# Editing a minibinder against a YbaB/EbfC family protein

The target is a nucleoid-associated protein of the YbaB/EbfC family, from Bacteroidota.

Target sequence: MGFFDQMKQLTDMKQKMDEVKKKLDVLEINAENDWVKVTVNGNRRIKNISILKADDTVVLEGKIQAATNEALDKAETLLQTEFASVTKGMFPNMPF

Starting binder sequence: SDDDERRERDRQAYLAVMARLFSRVESLIRLAAERGMSKSEILELFARQLEDIIEIMEDIADINPVVREFYEGKGKRIIADRAASIARAIERMN

Structure prediction before any mutation:
């Protein structure tokens, strides 16, 4: 492997990671209960909260929290899966 | 506990990736010196490579909360110390 090819190795790795980040930005993850639907993207940013039923505010607040945390948990799993597929190609012995 | 063992395994794997990335850069620096590059050119090359290492390590830290916590707590300093050591080695080259 030539000098210039070796010089590009880390840049190429960084570019592959950047491609994953761009993919995650446009992926939608939804979580819903009977009162609330939450949409986040793969980088754990909330994109939308839809209230399907509005009644007791204390119950509604709990429903928002539950749907939001579920959506964020799914987004974290997706993020881990997408990066792991790239990082295991680069570092085959990585356990995560 | 099993959870503690898994967390330590993940931290060690992260450190192994860091060491592997820096080892590749050290090899590139030796090759650059063999090609007759000046110290200032090699320092510039190292600076660009280091930027990529930091971004890669940050992205990997996002995969795993244990690794993220380690990176924020100790990992940044380890990277900075290793980078300073390499920069000093470049400065001492003949």
């Amino acid at each position: 492997m030539g000098f210039f090819d070796q010089m590009k190795q880390l840049t190429d790795m960084k570019q592959k990671m950047d491609e994953v980040k761009k993919k995650l930005d446009v992926l939608e993850i939804n979580a819903e209960n009977d009162w609330v639907k939450v949409t986040v993207n793969g980088n754990r940013r909330i994109k939308n909260i839809s209230i399907l039923k509005a009644d007791d505010t204390v119950v509604l607040e709990g429903k928002i929290q539950a749907a939001t945390n579920e959506a964020l948990d799914k987004a974290e799993t997706l993020l881990q899966t997408e990066f792991a597929s790239v990082t295991k190609g680069m570092f085959p012995n990585m356990p995560f | 506990s099993d959870d503690d063992e898994r967390r330590e395994r993940d931290r060690q794997a992260y450190l192994a990736v860091m060491a592997r990335l820096f080892s590749r850069v050290e090899s590139l620096i030796r090759l650059a010196a063999e090609r007759g590059m000046s110290k200032s050119e090699i320092l510039e090359l190292f600076a660009r490579q280091l930027e990529d290492i930091i971004e890669i390590m940050e992205d990997i830290a996002d995969i795993n909360p244990v690794v993220r916590e380690f990176y924020e707590g100790k990992g940044k300093r380890i990277i900075a110390d290793r980078a300073a050591s390499i920069a000093r080695a470049i400065e001492r080259m003949n």

All structures and binding outcomes here are computed predictions, not measurements.

## 1. Val25Ile + Leu28Ala

Does Val25Ile + Leu28Ala weaken the interaction between binder and target?

Prediction: Yes, the modelled interaction weakens.

In the binder's first helix, Leu28 rests against target Phe3, Gln6 and Met7, whereas alanine only grazes the first two. Ile25 loses valine's faint contact with target Leu10, and binder Asp52 loses its hydrogen bonds to target Thr11. Reduced hydrophobic packing at position 28 is a plausible cause, though the edits are not tested separately. The starting binder remains the parent sequence.

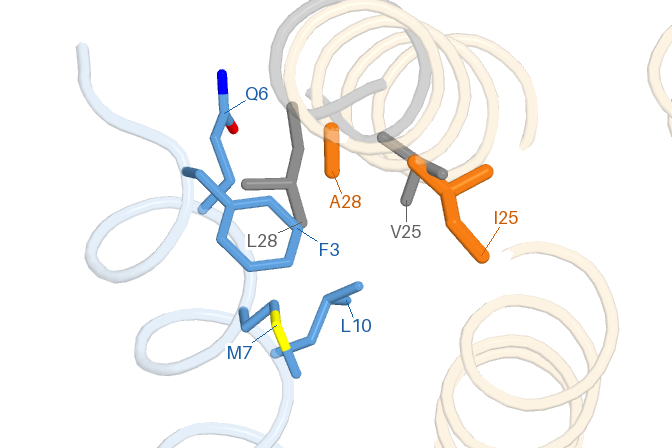
Val25Ile + Leu28Ala, with old side chains in gray, new ones in orange, and target Phe3, Gln6, Met7 and Leu10 in blue. Dashes in these pictures mark polar contacts in a single prediction; only those that persist from model to model count as bonds in the text.

## 2. Arg20Gln

Does Arg20Gln improve or worsen binding to the target?

Prediction: It should improve it.

Arg20, in the binder's first helix, only skims target Met90, Phe91 and Pro92. Glutamine settles against Phe91, and binder Arg24 gains a hydrogen bond to target Gln9. A shorter, uncharged side chain may suit this nonpolar patch better. Arg20Gln joins the parent sequence.

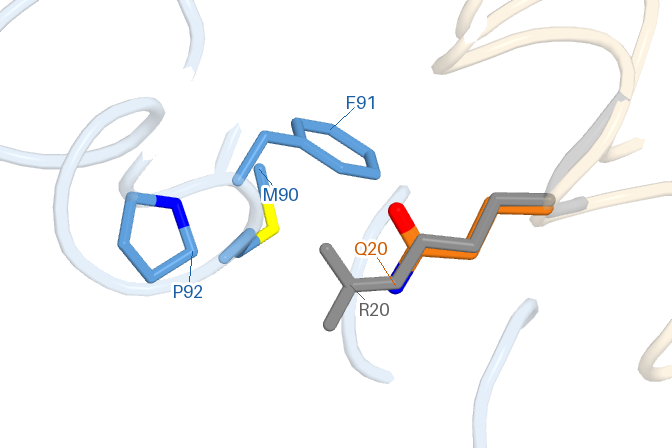
Arg20Gln beside target Met90, Phe91 and Pro92.

## 3. Ser27Lys

Is the Ser27Lys design going to bind the target worse?

Prediction: No, it should bind about equally well.

Ser27, in the binder's first helix, has no stable contact with the target, and the longer lysine only brushes target Gln6. The position seems peripheral, and the edit is dropped.

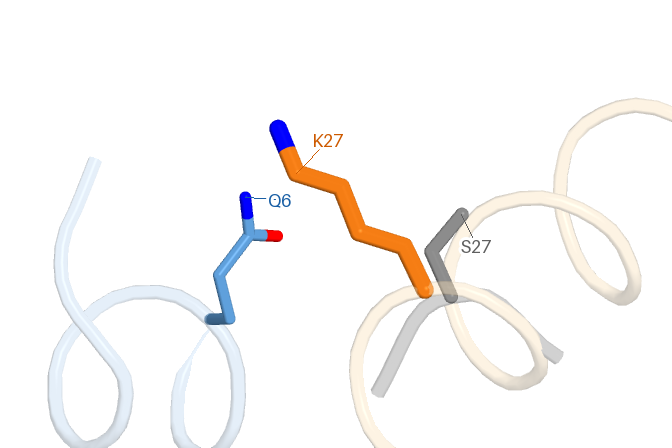
Ser27Lys beside target Gln6.

## 4. Asp10Asn + Met37Ile

Might Asp10Asn + Met37Ile be expected to bind more poorly?

Prediction: No, similar binding is expected.

In the binder's first helix, Asp10 lies against target Phe96, while asparagine meets Pro95 and hydrogen-bonds to the Phe96 backbone. In the following loop, Ile37 covers target Phe3 as methionine did. Contacts elsewhere come and go, perhaps cancelling out. Neither edit is kept.

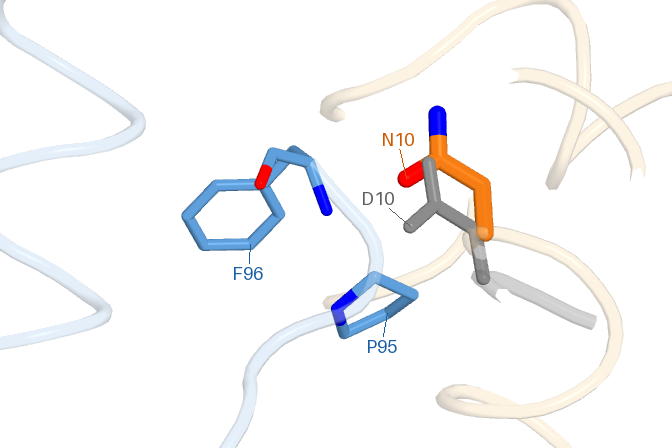
Asp10Asn beside target Pro95 and Phe96.

## 5. Arg35Phe

Is Arg35Phe positive, negative or null for affinity?

Prediction: Null, most likely.

Near the end of the binder's first helix, both side chains lean on target Phe3. Pairing aromatic rings brings no predicted gain, possibly because arginine's long side chain already provides enough cover. The parent sequence keeps Arg35.

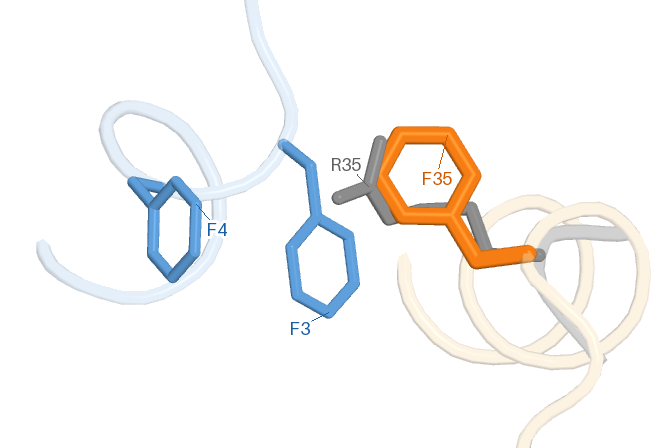
Arg35Phe beside target Phe3 and Phe4.

## 6. Glu55Asp

What's the likely effect of Glu55Asp?

Prediction: Likely no real change.

Glu55, in the binder's second helix, forms a salt bridge with target Lys14. The shorter aspartate keeps the contact but loses the bridge, while binder Leu21 and Ile56 pick up target Leu10. Either the bridge matters little or the new packing offsets its loss. Glu55 stays.

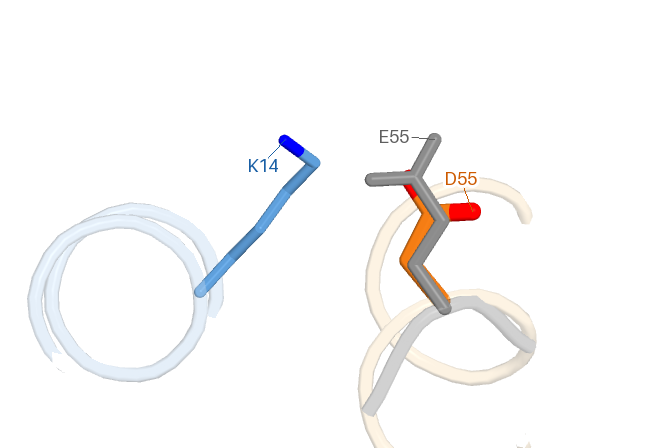
Glu55Asp beside target Lys14.

## 7. Asp10Glu + Asp62Glu

Does Asp10Glu + Asp62Glu weaken the interaction?

Prediction: No, the modelled interaction is essentially unaffected.

Binder position 10 stays against target Phe96. In the second helix, Asp62 hardly reaches target Arg44 and Leu79, whereas glutamate forms a salt bridge with Arg44. However, binder Arg68 now sits near that same positive charge, and binder Ile63 loses target Leu79 and Gln80, which may cancel any benefit. Both edits are dropped.

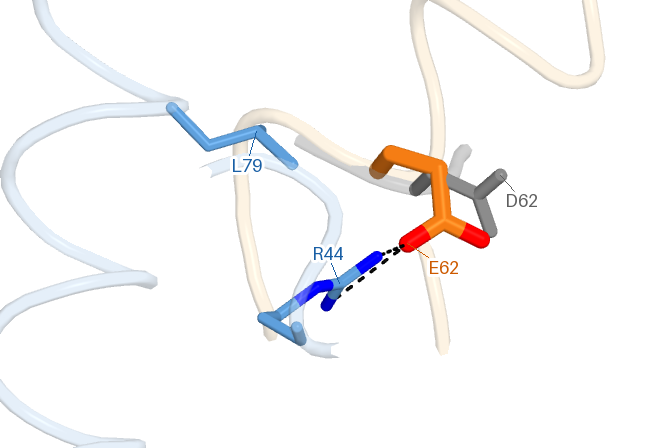
Asp62Glu beside target Arg44 and Leu79.

## 8. Leu31Gln

Does Leu31Gln improve or worsen binding?

Prediction: Neither; it looks neutral in the model.

Leu31, in the binder's first helix, touches target Phe3. Glutamine preserves that contact and adds a hydrogen bond to target Gln6. Such a bond may earn little because both partners could otherwise bond to water. The parent sequence is unchanged.

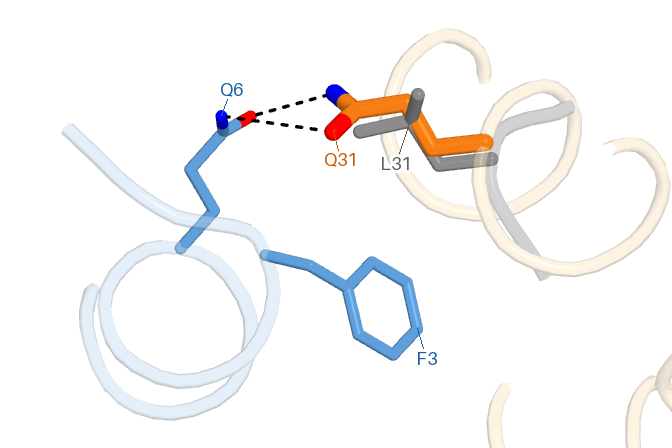
Leu31Gln beside target Phe3 and Gln6.

## 9. Leu28Arg

Is the Leu28Arg design going to bind the target worse?

Prediction: Yes, it is expected to bind far worse.

Binder Leu28 nestles among target Phe3, Gln6 and Met7. With arginine there, the binder cannot be placed reliably on the target, so the new contacts are unknown. A long, charged side chain probably fits poorly in this largely hydrophobic spot. Together with the earlier alanine-containing design, this suggests a need for nonpolar bulk. Leu28 stays.

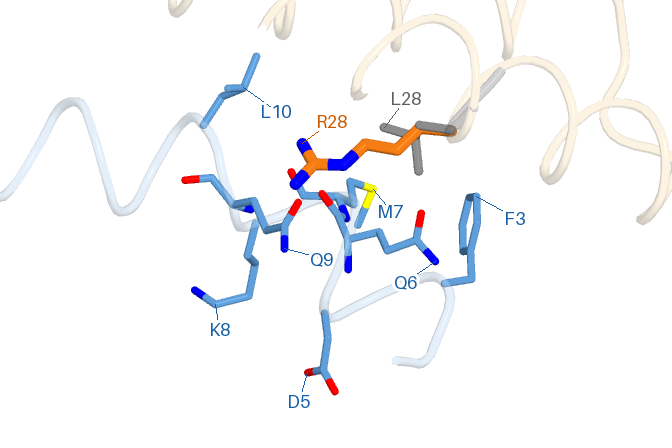
Leu28Arg laid onto the parent sequence's pose, with target Phe3 and Asp5 through Leu10.

## 10. Asp10Glu + Arg35Lys

Might Asp10Glu + Arg35Lys be expected to bind more poorly?

Prediction: No, binding should be similar.

Both edits in the binder's first helix conserve charge and contacts: position 10 still meets target Phe96, and position 35 still meets target Phe3. Binder Arg9 slips off target Pro95 at no apparent cost. Neither edit is carried forward.

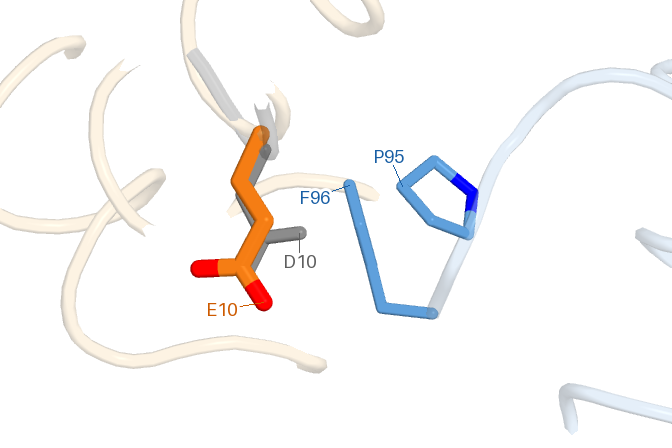
Asp10Glu beside target Pro95 and Phe96.

## 11. Asp62Ser

Does Asp62Ser rate as positive, negative or null for affinity?

Prediction: Most likely null.

Binder Asp62 makes only glancing contact with target Arg44 and Leu79. Serine hydrogen-bonds to Arg44 through its own backbone. Since the design with glutamate here is also neutral, charge at this position seems unimportant. The parent sequence keeps Asp62.

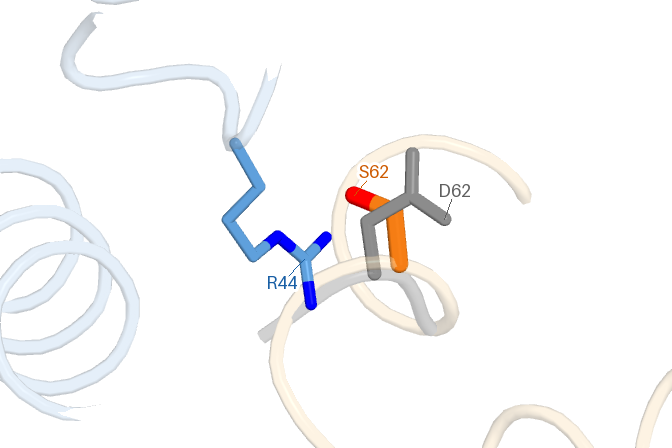
Asp62Ser beside target Arg44.

## 12. Ala13Ile

What's the likely effect of Ala13Ile?

Prediction: Likely a gain in binding.

Ala13, in the binder's first helix, touches target Met94 and Pro95. Isoleucine instead engages Phe83, Thr87 and Phe96, and the surrounding interface rearranges. Binder Asp10 switches from target Phe96 to Phe83, and binder Val17 gains target Thr87.

The larger, branched side chain plausibly fills space between the target's helix and its hydrophobic tail. Ala13Ile enters the parent sequence alongside Arg20Gln.

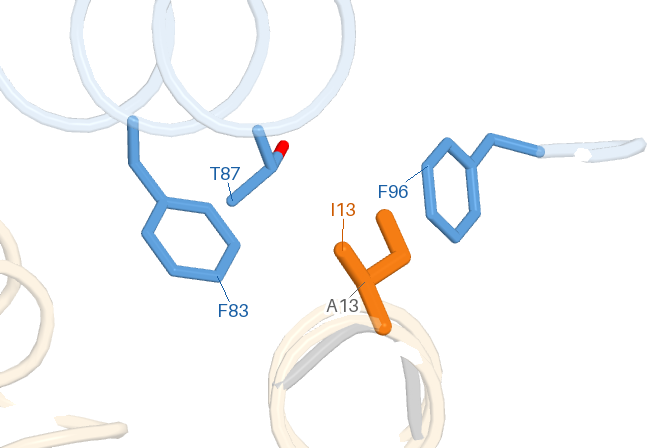
Ala13Ile with target Phe83, Thr87 and Phe96, the old binder laid onto the new pose.

## 13. Arg24Leu + Ile63Leu

Does Arg24Leu + Ile63Leu weaken the interaction?

Prediction: No, the computed interaction is much the same.

In the binder's first helix, Arg24 lies along target Gln9, Met13 and Phe91. Leucine keeps Phe91 and trades the others for Leu10. In the second helix, Leu63 retains isoleucine's contacts with target Glu82, Phe83 and Val86 but loses Leu79. Much of the packing survives, which may explain the tie. Neither edit is kept.

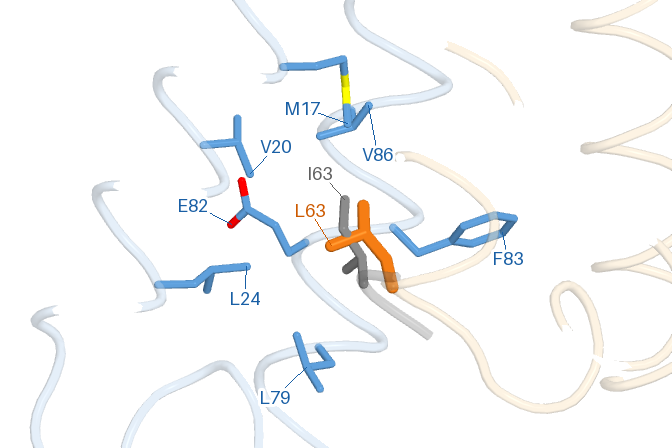
Ile63Leu among target Met17, Val20, Leu24, Leu79, Glu82, Phe83 and Val86.

## 14. Ala16Phe + Asp52Leu

Does Ala16Phe + Asp52Leu improve or worsen binding?

Prediction: It is expected to improve it.

In the binder's first helix, Ala16 reaches only target Phe96, while phenylalanine spreads across Met94, Pro95 and Phe96. In the second helix, Asp52 touches target Leu10 and hydrogen-bonds to Thr11. Leucine gives up that bond and lies against Leu10, Thr11 and Lys14. Target Lys14 also switches its salt bridge from binder Glu55 to Asp59.

Both edits probably bury more nonpolar surface, but neither can be credited alone. Both join the parent sequence.

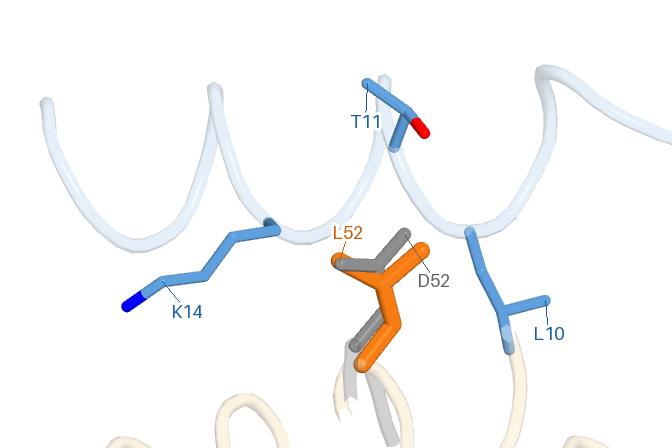
Asp52Leu beside target Leu10, Thr11 and Lys14.

## 15. Ile60Leu

Is the Ile60Leu design going to bind worse?

Prediction: No, about equal binding is expected.

Ile60, in the binder's second helix, contacts target Met17, Phe83 and Met90. Leucine exchanges Met90 for Thr87, and binder Asp62 gains a salt bridge with target Lys21. The site appears to accept either of these equally sized hydrophobic residues. Ile60 stays.

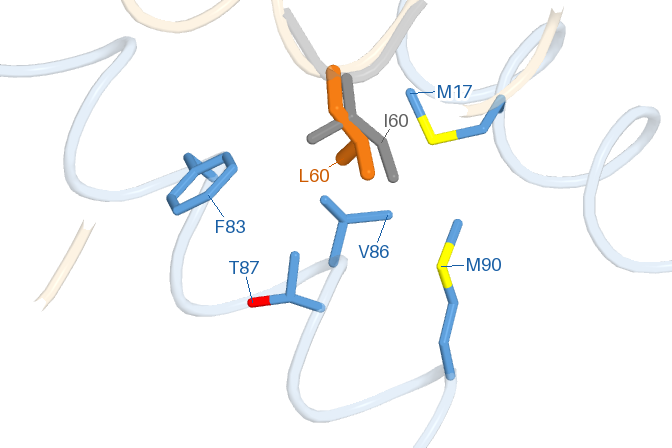
Ile60Leu among target Met17, Phe83, Val86, Thr87 and Met90.

## 16. Asn64Ser

Might Asn64Ser be expected to bind more poorly?

Prediction: Yes, poorer binding is expected.

Asn64, in the loop after the binder's second helix, sits against target Phe83. Serine loses that contact and only grazes target Glu76, while binder Arg6 loses target Gln80. The smaller side chain may leave Phe83 less covered or alter the loop's shape. The edit is dropped.

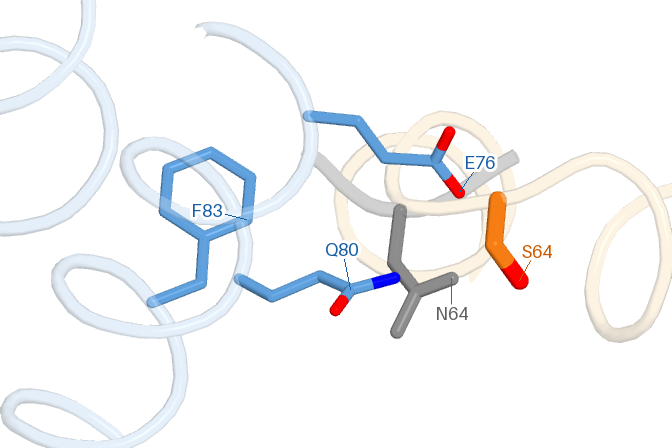
Asn64Ser beside target Glu76, Gln80 and Phe83.

## What this target wants

The best design carries Ala13Ile + Ala16Phe + Arg20Gln + Asp52Leu. It is predicted to bind far better than the starting binder, with a confidently modelled interface.

Final sequence: SDDDERRERDRQIYLFVMAQLFSRVESLIRLAAERGMSKSEILELFARQLELIIEIMEDIADINPVVREFYEGKGKRIIADRAASIARAIERMN

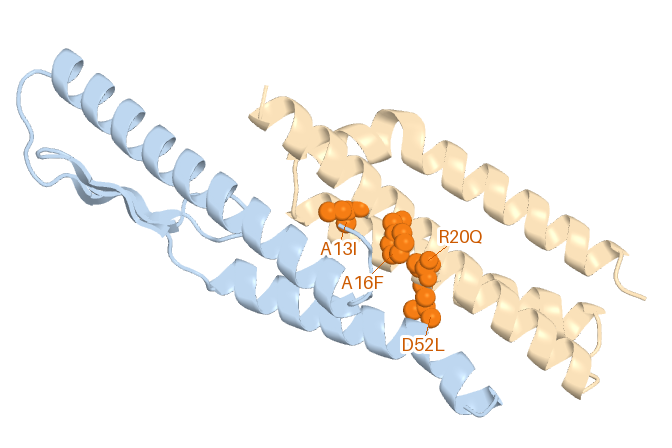
The final complex, with the target in pale blue, the binder in pale orange and the changed side chains as orange spheres.

The predictions favor hydrophobic coverage of both ends of the target chain. At the N-terminal end, binder Leu28 and Leu45 meet target Phe3 and Met7, while binder Leu52, Ile53 and Ile56 gather around target Leu10. Binder positions 31, 35 and 37 also flank Phe3 and tolerate the substitutions tried, all of which keep that contact.

Toward the C-terminal end, the predictions favor a branched hydrophobic residue at binder position 13, against target Phe83, Thr87, Met94 and Phe96. They also prefer glutamine to arginine at binder position 20, beside target Phe91. Binder Phe16, on the target's tail, is favored together with Leu52. Around target Phe83, isoleucine or leucine serves at binder positions 60 and 63, with asparagine preferred at 64.

The changes to avoid, according to the predictions, are arginine at binder position 28 above all, then Val25Ile + Leu28Ala and Asn64Ser. Extra hydrogen bonds or salt bridges at binder positions 10, 31 and 62 bring no predicted gain in these designs, so fuller packing against the target's nonpolar surface looks the more promising route.